# Substitutions in a minibinder against a FlgD Ig-like domain-containing protein

The target is a FlgD Ig-like domain-containing protein from a Chlorobiaceae bacterium, or possibly one domain of it.

Target sequence: MMSSGSIEVFRGNTWGPFTPTLQYADGTPYVLPVGATVLFTVKDKTDARADDEHARIRKDWSGGVWSLSSSDTDIPAGVYAYDIKIIGDGIELNSASGVFVVHRRITIRDANV

Starting binder sequence: SEFNEKDHYVLIIGDILFLFLPDPETGLSVNLVIDANGNIEIAGISEGASLSFARRLIRRVRRIIRRVIRRFRRFIQ

A model of the two together, with the target as the first chain:
């Protein structure tokens, strides 16, 4: 059974686009400052060094739409850790985090081959 | 006051909800992840904080967590 909060993709598939929702706990909208950046990071679960330069996926989103390309997800099948950090002008929101699962694909060929 | 919903916030991505729980008394925080069925897992803990701290904080704010889960489940229907 997959854990809560897992993101799952087949290797090489796009993920998204998604529009995330940010709210206070009472359900009212939480509006990010203009220029806020969303940092999405995927690393091996066992990487004790935790250096972002060794991340499998690093994406920085400046808008409200989040996506990963085919090349972003073209990493070995397996189970990884991810987190999401939001940094704005005077704001640093602690990350959401969870498990990022990459499944092997059965169709390997591209449409042009 | 110990339970102010304006001090806690959520990020919703599809059918996944993240709840950020800062503790102003310690400056430490706990991040929770909650699925569409209401299952809760600890997604992150501040550097230097323990699981026992996280469990205590979750117990302290359990009413907020229940309300968030109810709103989230209505939101995604």
């Amino acid at each position: 059974m997959m854990s809560s909060g897992s993101i799952e993709v087949f290797r090489g598939n796009t993920w998204g686009p998604f529009t995330p929702t940010l709210q206070y706990a009472d359900g009212t909208p939480y509006v990010l400052p203009v220029g806020a950046t969303v940092l999405f990071t995927v690393k091996d679960k066992t990487d004790a060094r935790a250096d972002d330069e060794h991340a499998r996926i690093r994406k920085d989103w400046s808008g409200g739409v989040w996506s990963l390309s085919s090349s972003d997800t073209d990493i070995p099948a397996g189970v990884y850790a991810y987190d999401i950090k939001i940094i704005g002008d005077g704001i640093e929101l602690n990350s959401a985090s969870g498990v990022f699962v990459v499944h092997r694909r059965i169709t390997i060929r591209d449409a042009n081959v | 006051s110990e339970f102010n919903e304006k001090d806690h916030y959520v990020l919703i991505i599809g059918d996944i909800l993240f709840l950020f729980l800062p503790d102003p008394e310690t400056g430490l925080s706990v991040n929770l992840v909650i699925d569409a069925n209401g299952n809760i897992e600890i997604a992150g803990i501040s550097e230097g904080a323990s699981l026992s701290f996280a469990r205590r904080l979750i117990r302290r704010v359990r009413r907020i967590i229940r309300r968030v889960i109810r709103r989230f489940r209505r939101f995604i229907q």

All structures and outcomes here are computed rather than measured, with each effect resting on a model's assessment of the predicted interface.

## Trial 1: L11Q + F20A

The binder's Leu11, on strand 1, rests against target Leu22 and Trp66, while its Phe20, on strand 2, meets target Asn94. Which is predicted to bind more strongly, L11Q + F20A or the starting design?

The starting design, by far. The variant cannot be placed reliably. Lost hydrophobic contact is the likely cause, though either substitution could be responsible.

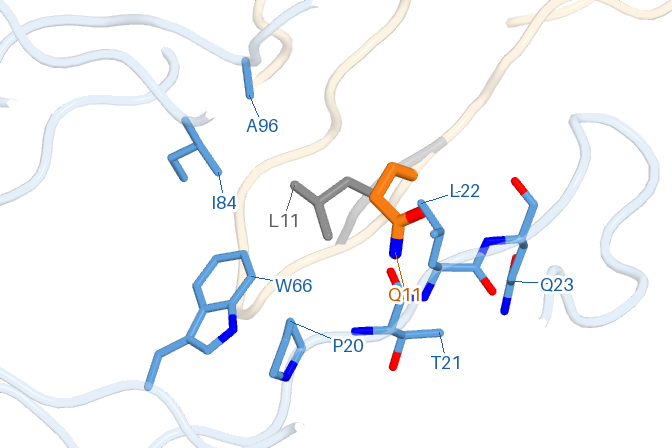
L11Q laid onto the earlier pose, with the old side chain gray, the new one orange and target residues, including Leu22 and Trp66, blue. In every panel, a dashed line is a polar contact in that particular model; the text follows the consensus of the predictions, so the two can differ.

## Trial 2: F18I + A43S

On binder strand 2, Phe18 touches target Tyr82 and Ala96; on strand 4, the Ala43 backbone hydrogen-bonds to target Ser97. Is F18I + A43S a predicted improvement or a regression?

A regression, with an uncertain binding position. Isoleucine may replace the flat ring poorly, but its effect is inseparable from the serine's.

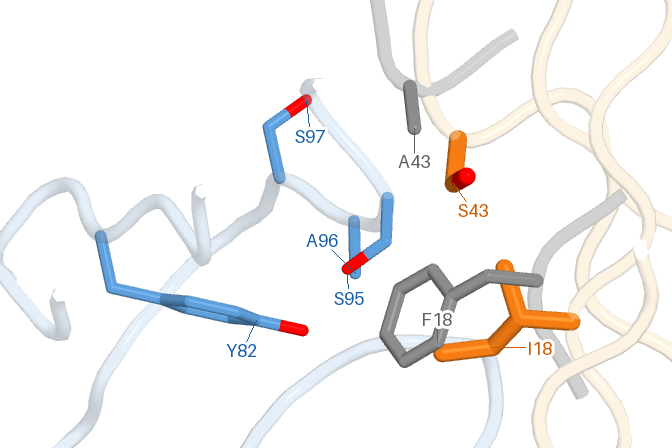
F18I + A43S near target Tyr82, Ala96 and Ser97.

## Trial 3: H8V + L11A

The binder's loop residue His8 bonds backbone to backbone with target Ala25, and its Leu11 contacts target Leu22 and Trp66. Does H8V + L11A strengthen predicted binding?

No, it weakens, and no dependable pose emerges. Valine can still offer a backbone bond, so suspicion falls, without proof, on shortening Leu11.

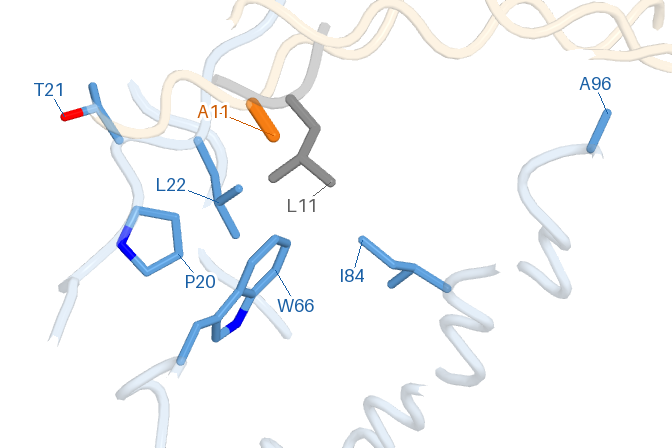
L11A beside target Leu22 and Trp66.

## Trial 4: F18L

This substitution removes the binder ring lying against target Tyr82 and Ala96. Which is expected to bind more strongly, F18L or the starting design?

The starting design, by a wide margin, and the variant's placement is unclear. Leucine is also hydrophobic, which suggests that aromatic shape matters here.

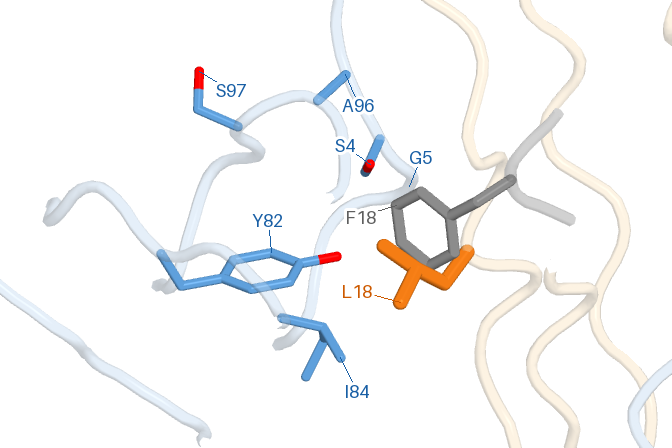
F18L among target Tyr82, Ile84 and Ala96.

## Trial 5: I12T

Ile12, on binder strand 1, pairs its backbone with target Thr21 and also leans against it. Is I12T an improvement or a regression in modelled binding?

A large regression, with no trustworthy pose. Threonine keeps the branched shape but is smaller and more polar, perhaps costing packing that this design depends on.

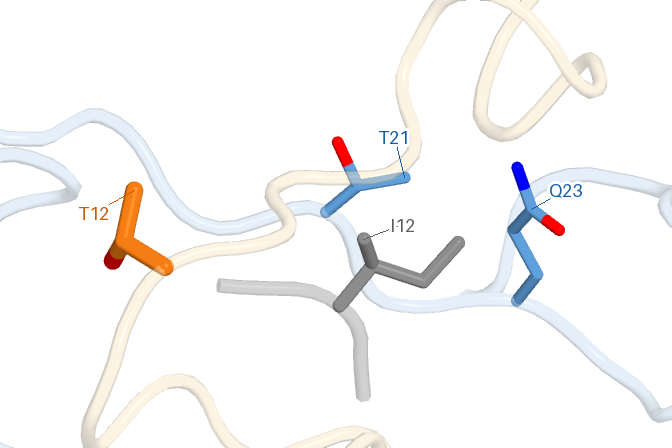
I12T laid onto the earlier pose, beside target Thr21 and Gln23.

## Trial 6: F18L + D35H

The binder's Phe18 meets target Tyr82 and Ala96, and its Asp35, on strand 3, touches target Ser4. Does F18L + D35H strengthen computed binding?

No, it becomes much weaker, and the complex is poorly defined. F18L alone already does comparable harm, and the histidine offers no rescue.

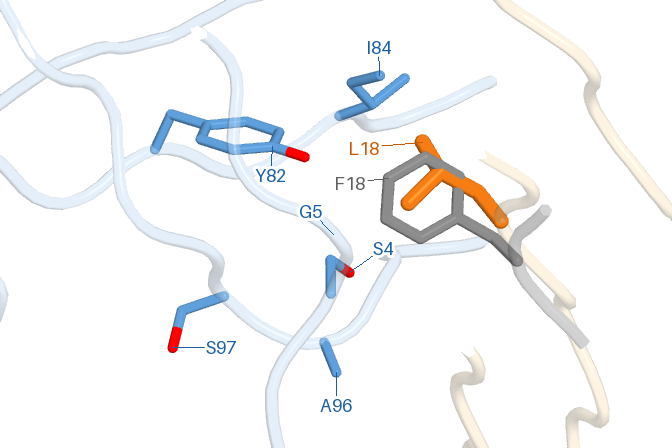
F18L with target Ser4, Tyr82 and Ala96.

## Trial 7: F75R

Phe75, on the binder's helix, only grazes target Thr21 and Gln23. Which is predicted to bind more strongly, F75R or the starting design?

The variant appears far stronger and becomes the working design. Arg75 contacts target Thr21 and hydrogen-bonds to it. Binder Ala43 gains packing against target Ala96 and a backbone pairing with Ser97, while binder Ile12 loses its packing against Thr21. A long, flexible hydrogen-bond donor probably suits this polar spot better than a ring.

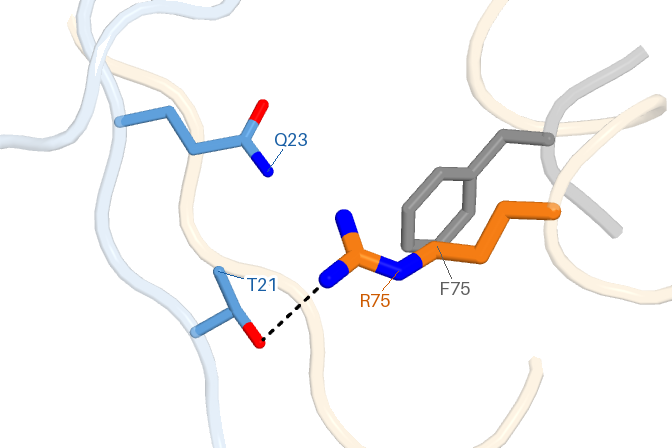
F75R beside target Thr21 and Gln23.

## Trial 8: Y9F + I12E

On binder strand 1, Tyr9 nestles against target Tyr24, Tyr30 and Leu93, and Ile12 pairs with the target's Thr21 backbone. Is Y9F + I12E a predicted improvement or a regression?

A large regression. Both positions keep their contacts, but binder Arg75 and Arg71 lose hydrogen bonds to target Thr21 and Asp26 respectively, and binder Val33 leaves target Ser4. The glutamate may divert Arg75, although the missing tyrosine hydroxyl could also matter.

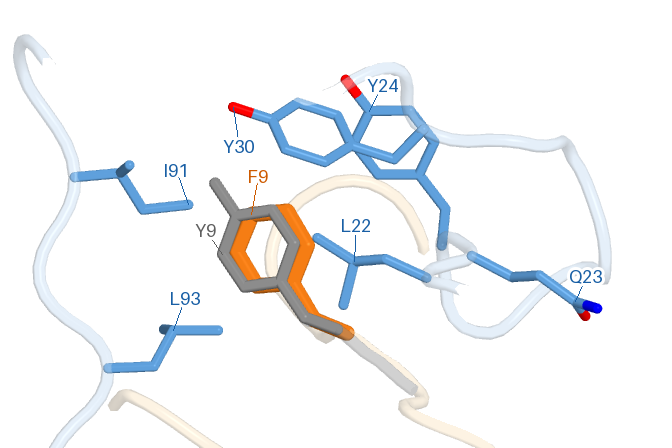
Y9F among target Tyr24, Tyr30 and Leu93.

## Trial 9: I13Y

Ile13, on binder strand 1, sits among target Trp15, Phe18, Pro20 and Trp66. Does I13Y strengthen predicted binding?

No, it falls sharply, and the model cannot settle on a placement. Tyrosine is probably too bulky or too polar for this hydrophobic cluster.

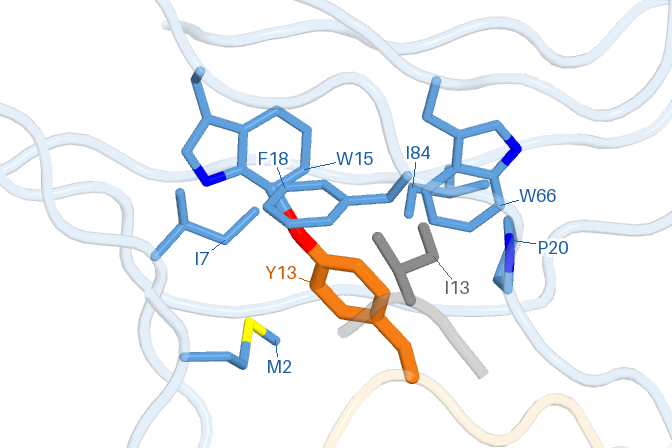
I13Y among target Trp15, Phe18, Pro20 and Trp66.

## Trial 10: K6R + S29W

The binder's loop residue Lys6 touches target Tyr24 and forms a salt bridge with Asp26; its Ser29, on strand 3, skims target Asn94. Which should bind more strongly in the model, K6R + S29W or the working design?

Neither; they look equivalent, and the pair is not kept. Arg6 lacks the bridge and only brushes target Tyr24, while Trp29 hardly reaches target Asn94 and Ser95. The added bulk seems to find little to hold.

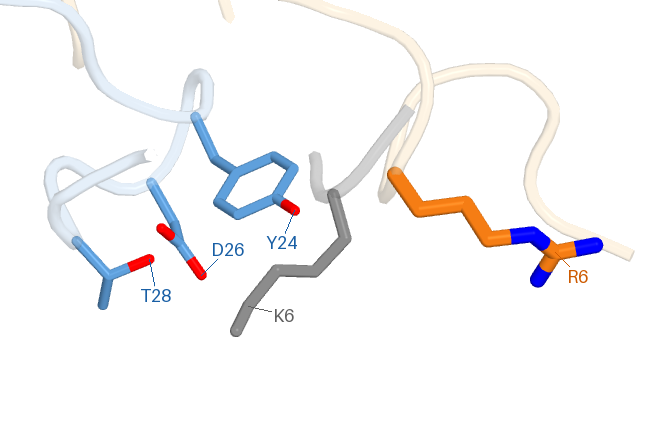
K6R near target Tyr24, Asp26 and Thr28.

## Trial 11: K6R + F18Y

Binder Lys6 engages target Tyr24 and Asp26, and binder Phe18 lies against target Tyr82, Ile84 and Ala96. Is K6R + F18Y an improvement or a regression in computed binding?

An improvement, and both substitutions are carried forward. Arg6 keeps the lysine's contacts and hydrogen-bonds to target Thr28. Tyr18 gives up target Ala96 but hydrogen-bonds to Tyr82. Binder Ile16 now touches target Gly5, while binder Val10 stops packing against target Gln23. Adding a hydroxyl while keeping the ring plausibly helps, but neither substitution is tested alone.

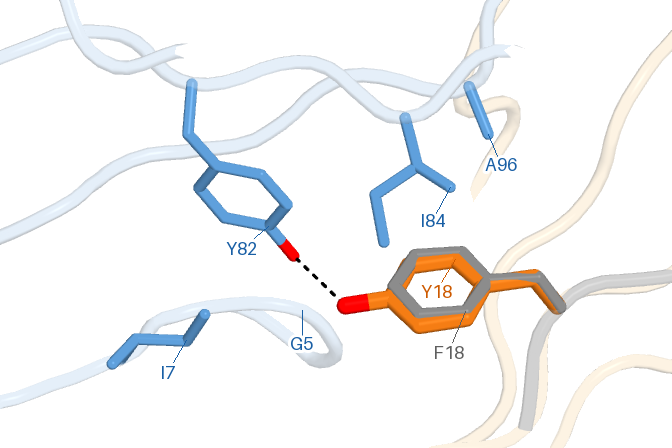
F18Y beside target Tyr82 and Ile84.

## Trial 12: V33F

Val33, on binder strand 3, lies against target Ser4 and Gly5. Does V33F strengthen modelled binding?

No, it gets much weaker. Phe33 touches the same residues, but contacts shift elsewhere. Binder Leu11 and Phe20 reach target Ile84, while binder Ile16, Phe20 and Asn31 lose interactions with target Gly5, Ala96 and Asn94 respectively. The larger ring may push the sheet out of position.

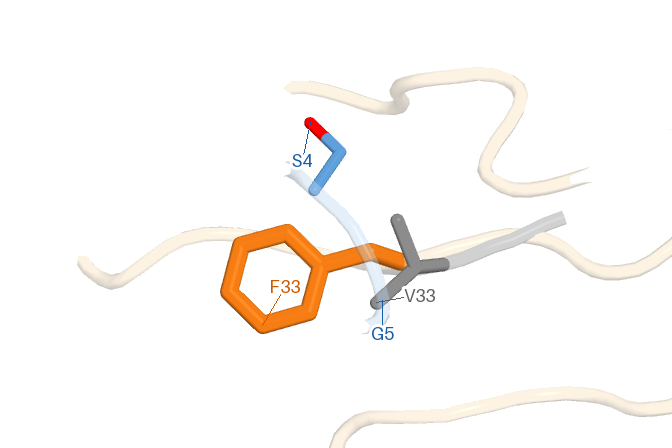
V33F near target Ser4 and Gly5, with the old binder laid onto the new pose.

## Trial 13: E5R

The binder's loop residue Glu5 shares a backbone hydrogen bond with target Ala25 and touches both it and the like-charged Asp26. Which is predicted to bind more strongly, E5R or the working design?

The working design, by far. Arg5 loses these contacts and merely skims target Tyr24, and binder Arg6 loses its bonds to target Asp26 and Thr28. Reversing the charge apparently rearranges the loop, outweighing any relief from repulsion.

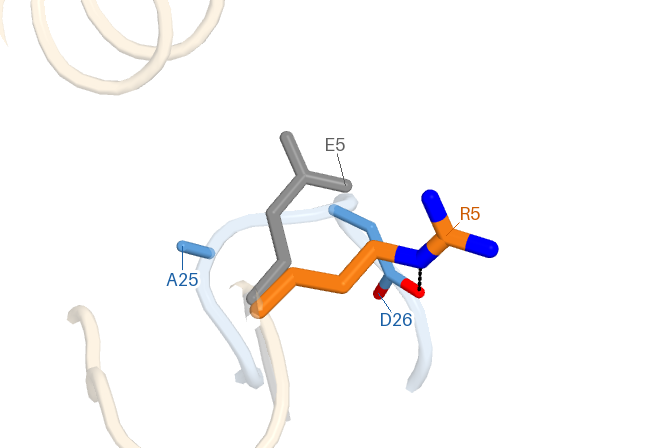
E5R near target Ala25 and Asp26.

## Trial 14: H8F

Binder His8 holds target Ala25 through a backbone hydrogen bond. Is H8F a predicted improvement or a regression?

An improvement, so Phe8 joins the working design. The backbone bond persists and nothing new appears, leaving the gain unexplained by contacts.

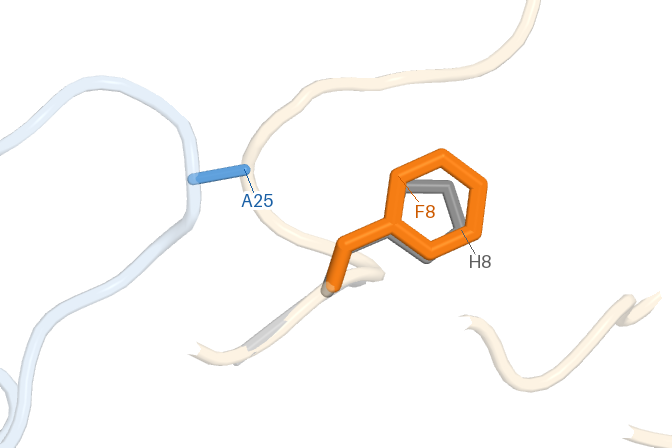
H8F beside target Ala25.

## Trial 15: L11E + E41D

Binder Leu11 touches target Leu22. Glu41, on binder strand 4, contacts target Ser3 and Ser4 and hydrogen-bonds to the latter's backbone. Does L11E + E41D strengthen expected binding?

No, it drops steeply, without a credible pose. A charge against hydrophobic Leu22 is probably costly, consistent with the other Leu11 variants, and the shorter aspartate may also fail to reach Ser4.

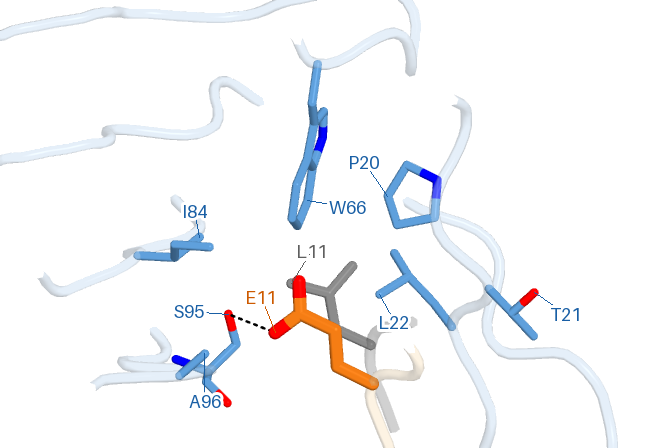
L11E near target Leu22, Trp66 and Ile84.

## Trial 16: R71Q

From the binder's helix, Arg71 hydrogen-bonds to the backbone of target Ala25 and Asp26 and touches Asp26 and Gly27. Which is computed to bind more strongly, R71Q or the working design?

Neither; they look on par, and Arg71 stays. Gln71 scarcely reaches target Ala25, while binder Val10 regains packing against target Gln23. The arginine's bonds seem dispensable, or their loss is offset.

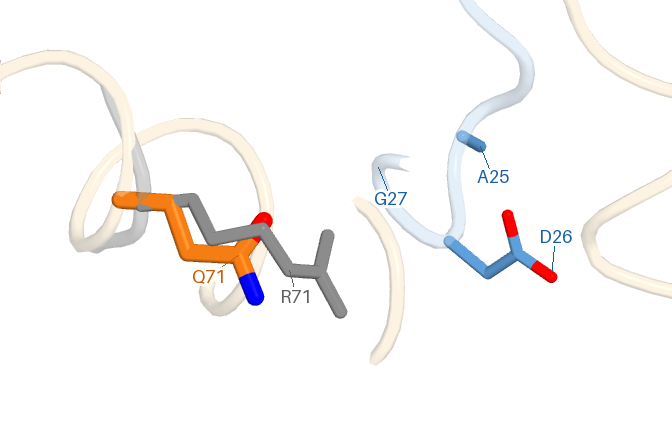
R71Q near target Ala25, Asp26 and Gly27.

## Trial 17: R6E

Binder Arg6 rests on target Tyr24, forms a salt bridge with Asp26 and hydrogen-bonds to Thr28. Is R6E an improvement or a regression in predicted binding?

A regression. Glu6 keeps only a glancing contact with Tyr24, though binder Val10 now meets target Ala25. Since trial 10 loses the bridge without a net penalty, repulsion from Asp26 may be the added cost.

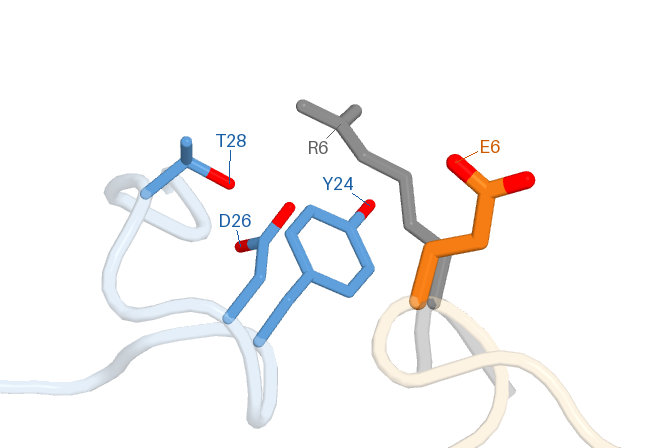
R6E near target Tyr24, Asp26 and Thr28.

## Trial 18: I12T

In the working design, Ile12 holds target Thr21 through its backbone alone. Does I12T strengthen predicted binding here?

No, it stays about the same, and Ile12 is retained. Thr12 preserves the backbone bond. The same substitution is very costly in trial 5, so the side chain perhaps matters less once binder Arg75 engages Thr21.

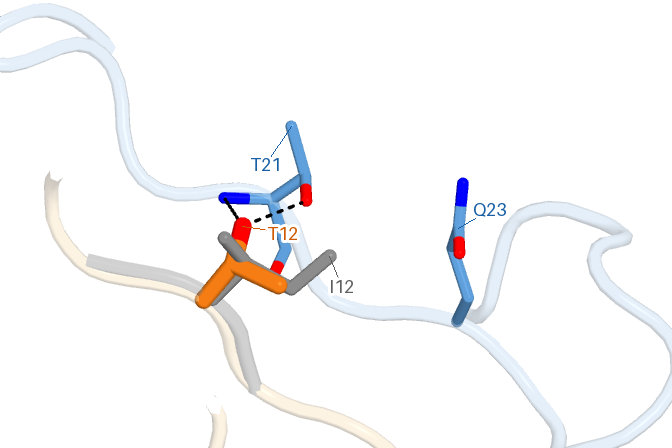
I12T beside target Thr21 and Gln23.

## The final design and what the target wants

The best design carries K6R + H8F + F18Y + F75R and is predicted to bind far better than the start, with a confidently modelled interface.

Final sequence: SEFNERDFYVLIIGDILYLFLPDPETGLSVNLVIDANGNIEIAGISEGASLSFARRLIRRVRRIIRRVIRRFRRRIQ

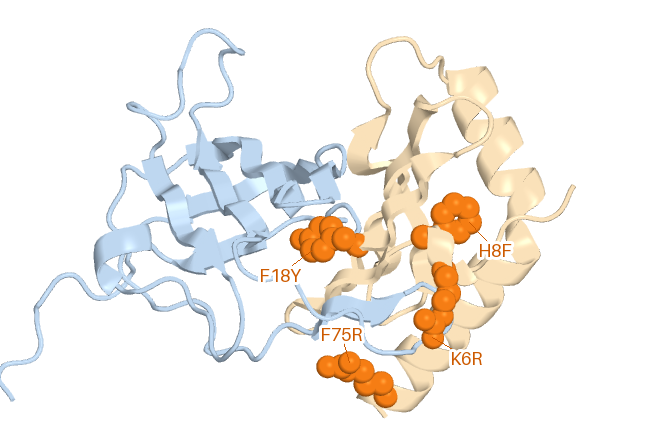
The final complex, with the target pale blue, the binder pale orange and the side chains of K6R + H8F + F18Y + F75R as orange spheres.

The predictions favor a binder whose first strand and preceding loop pair with the backbone of target Thr21, Gln23 and Ala25, while its Ala43 pairs with target Ser97. Binder Tyr9, Leu11, Ile13 and Phe20 cover a hydrophobic surface that includes target Leu22, Tyr24, Trp66 and Leu93, though only Ile13 among them is tested alone.

On the binder, they also favor an aromatic ring at 18 against target Tyr82, arginine at 75 to reach target Thr21, a positive side chain at 6 near target Asp26, and phenylalanine at 8. Position 71 tolerates glutamine, and 12 tolerates threonine in the improved design. They argue against large rings at 13 or 33, aliphatic side chains at 18, charge reversal at 5 or 6, and probably small or polar residues at 11.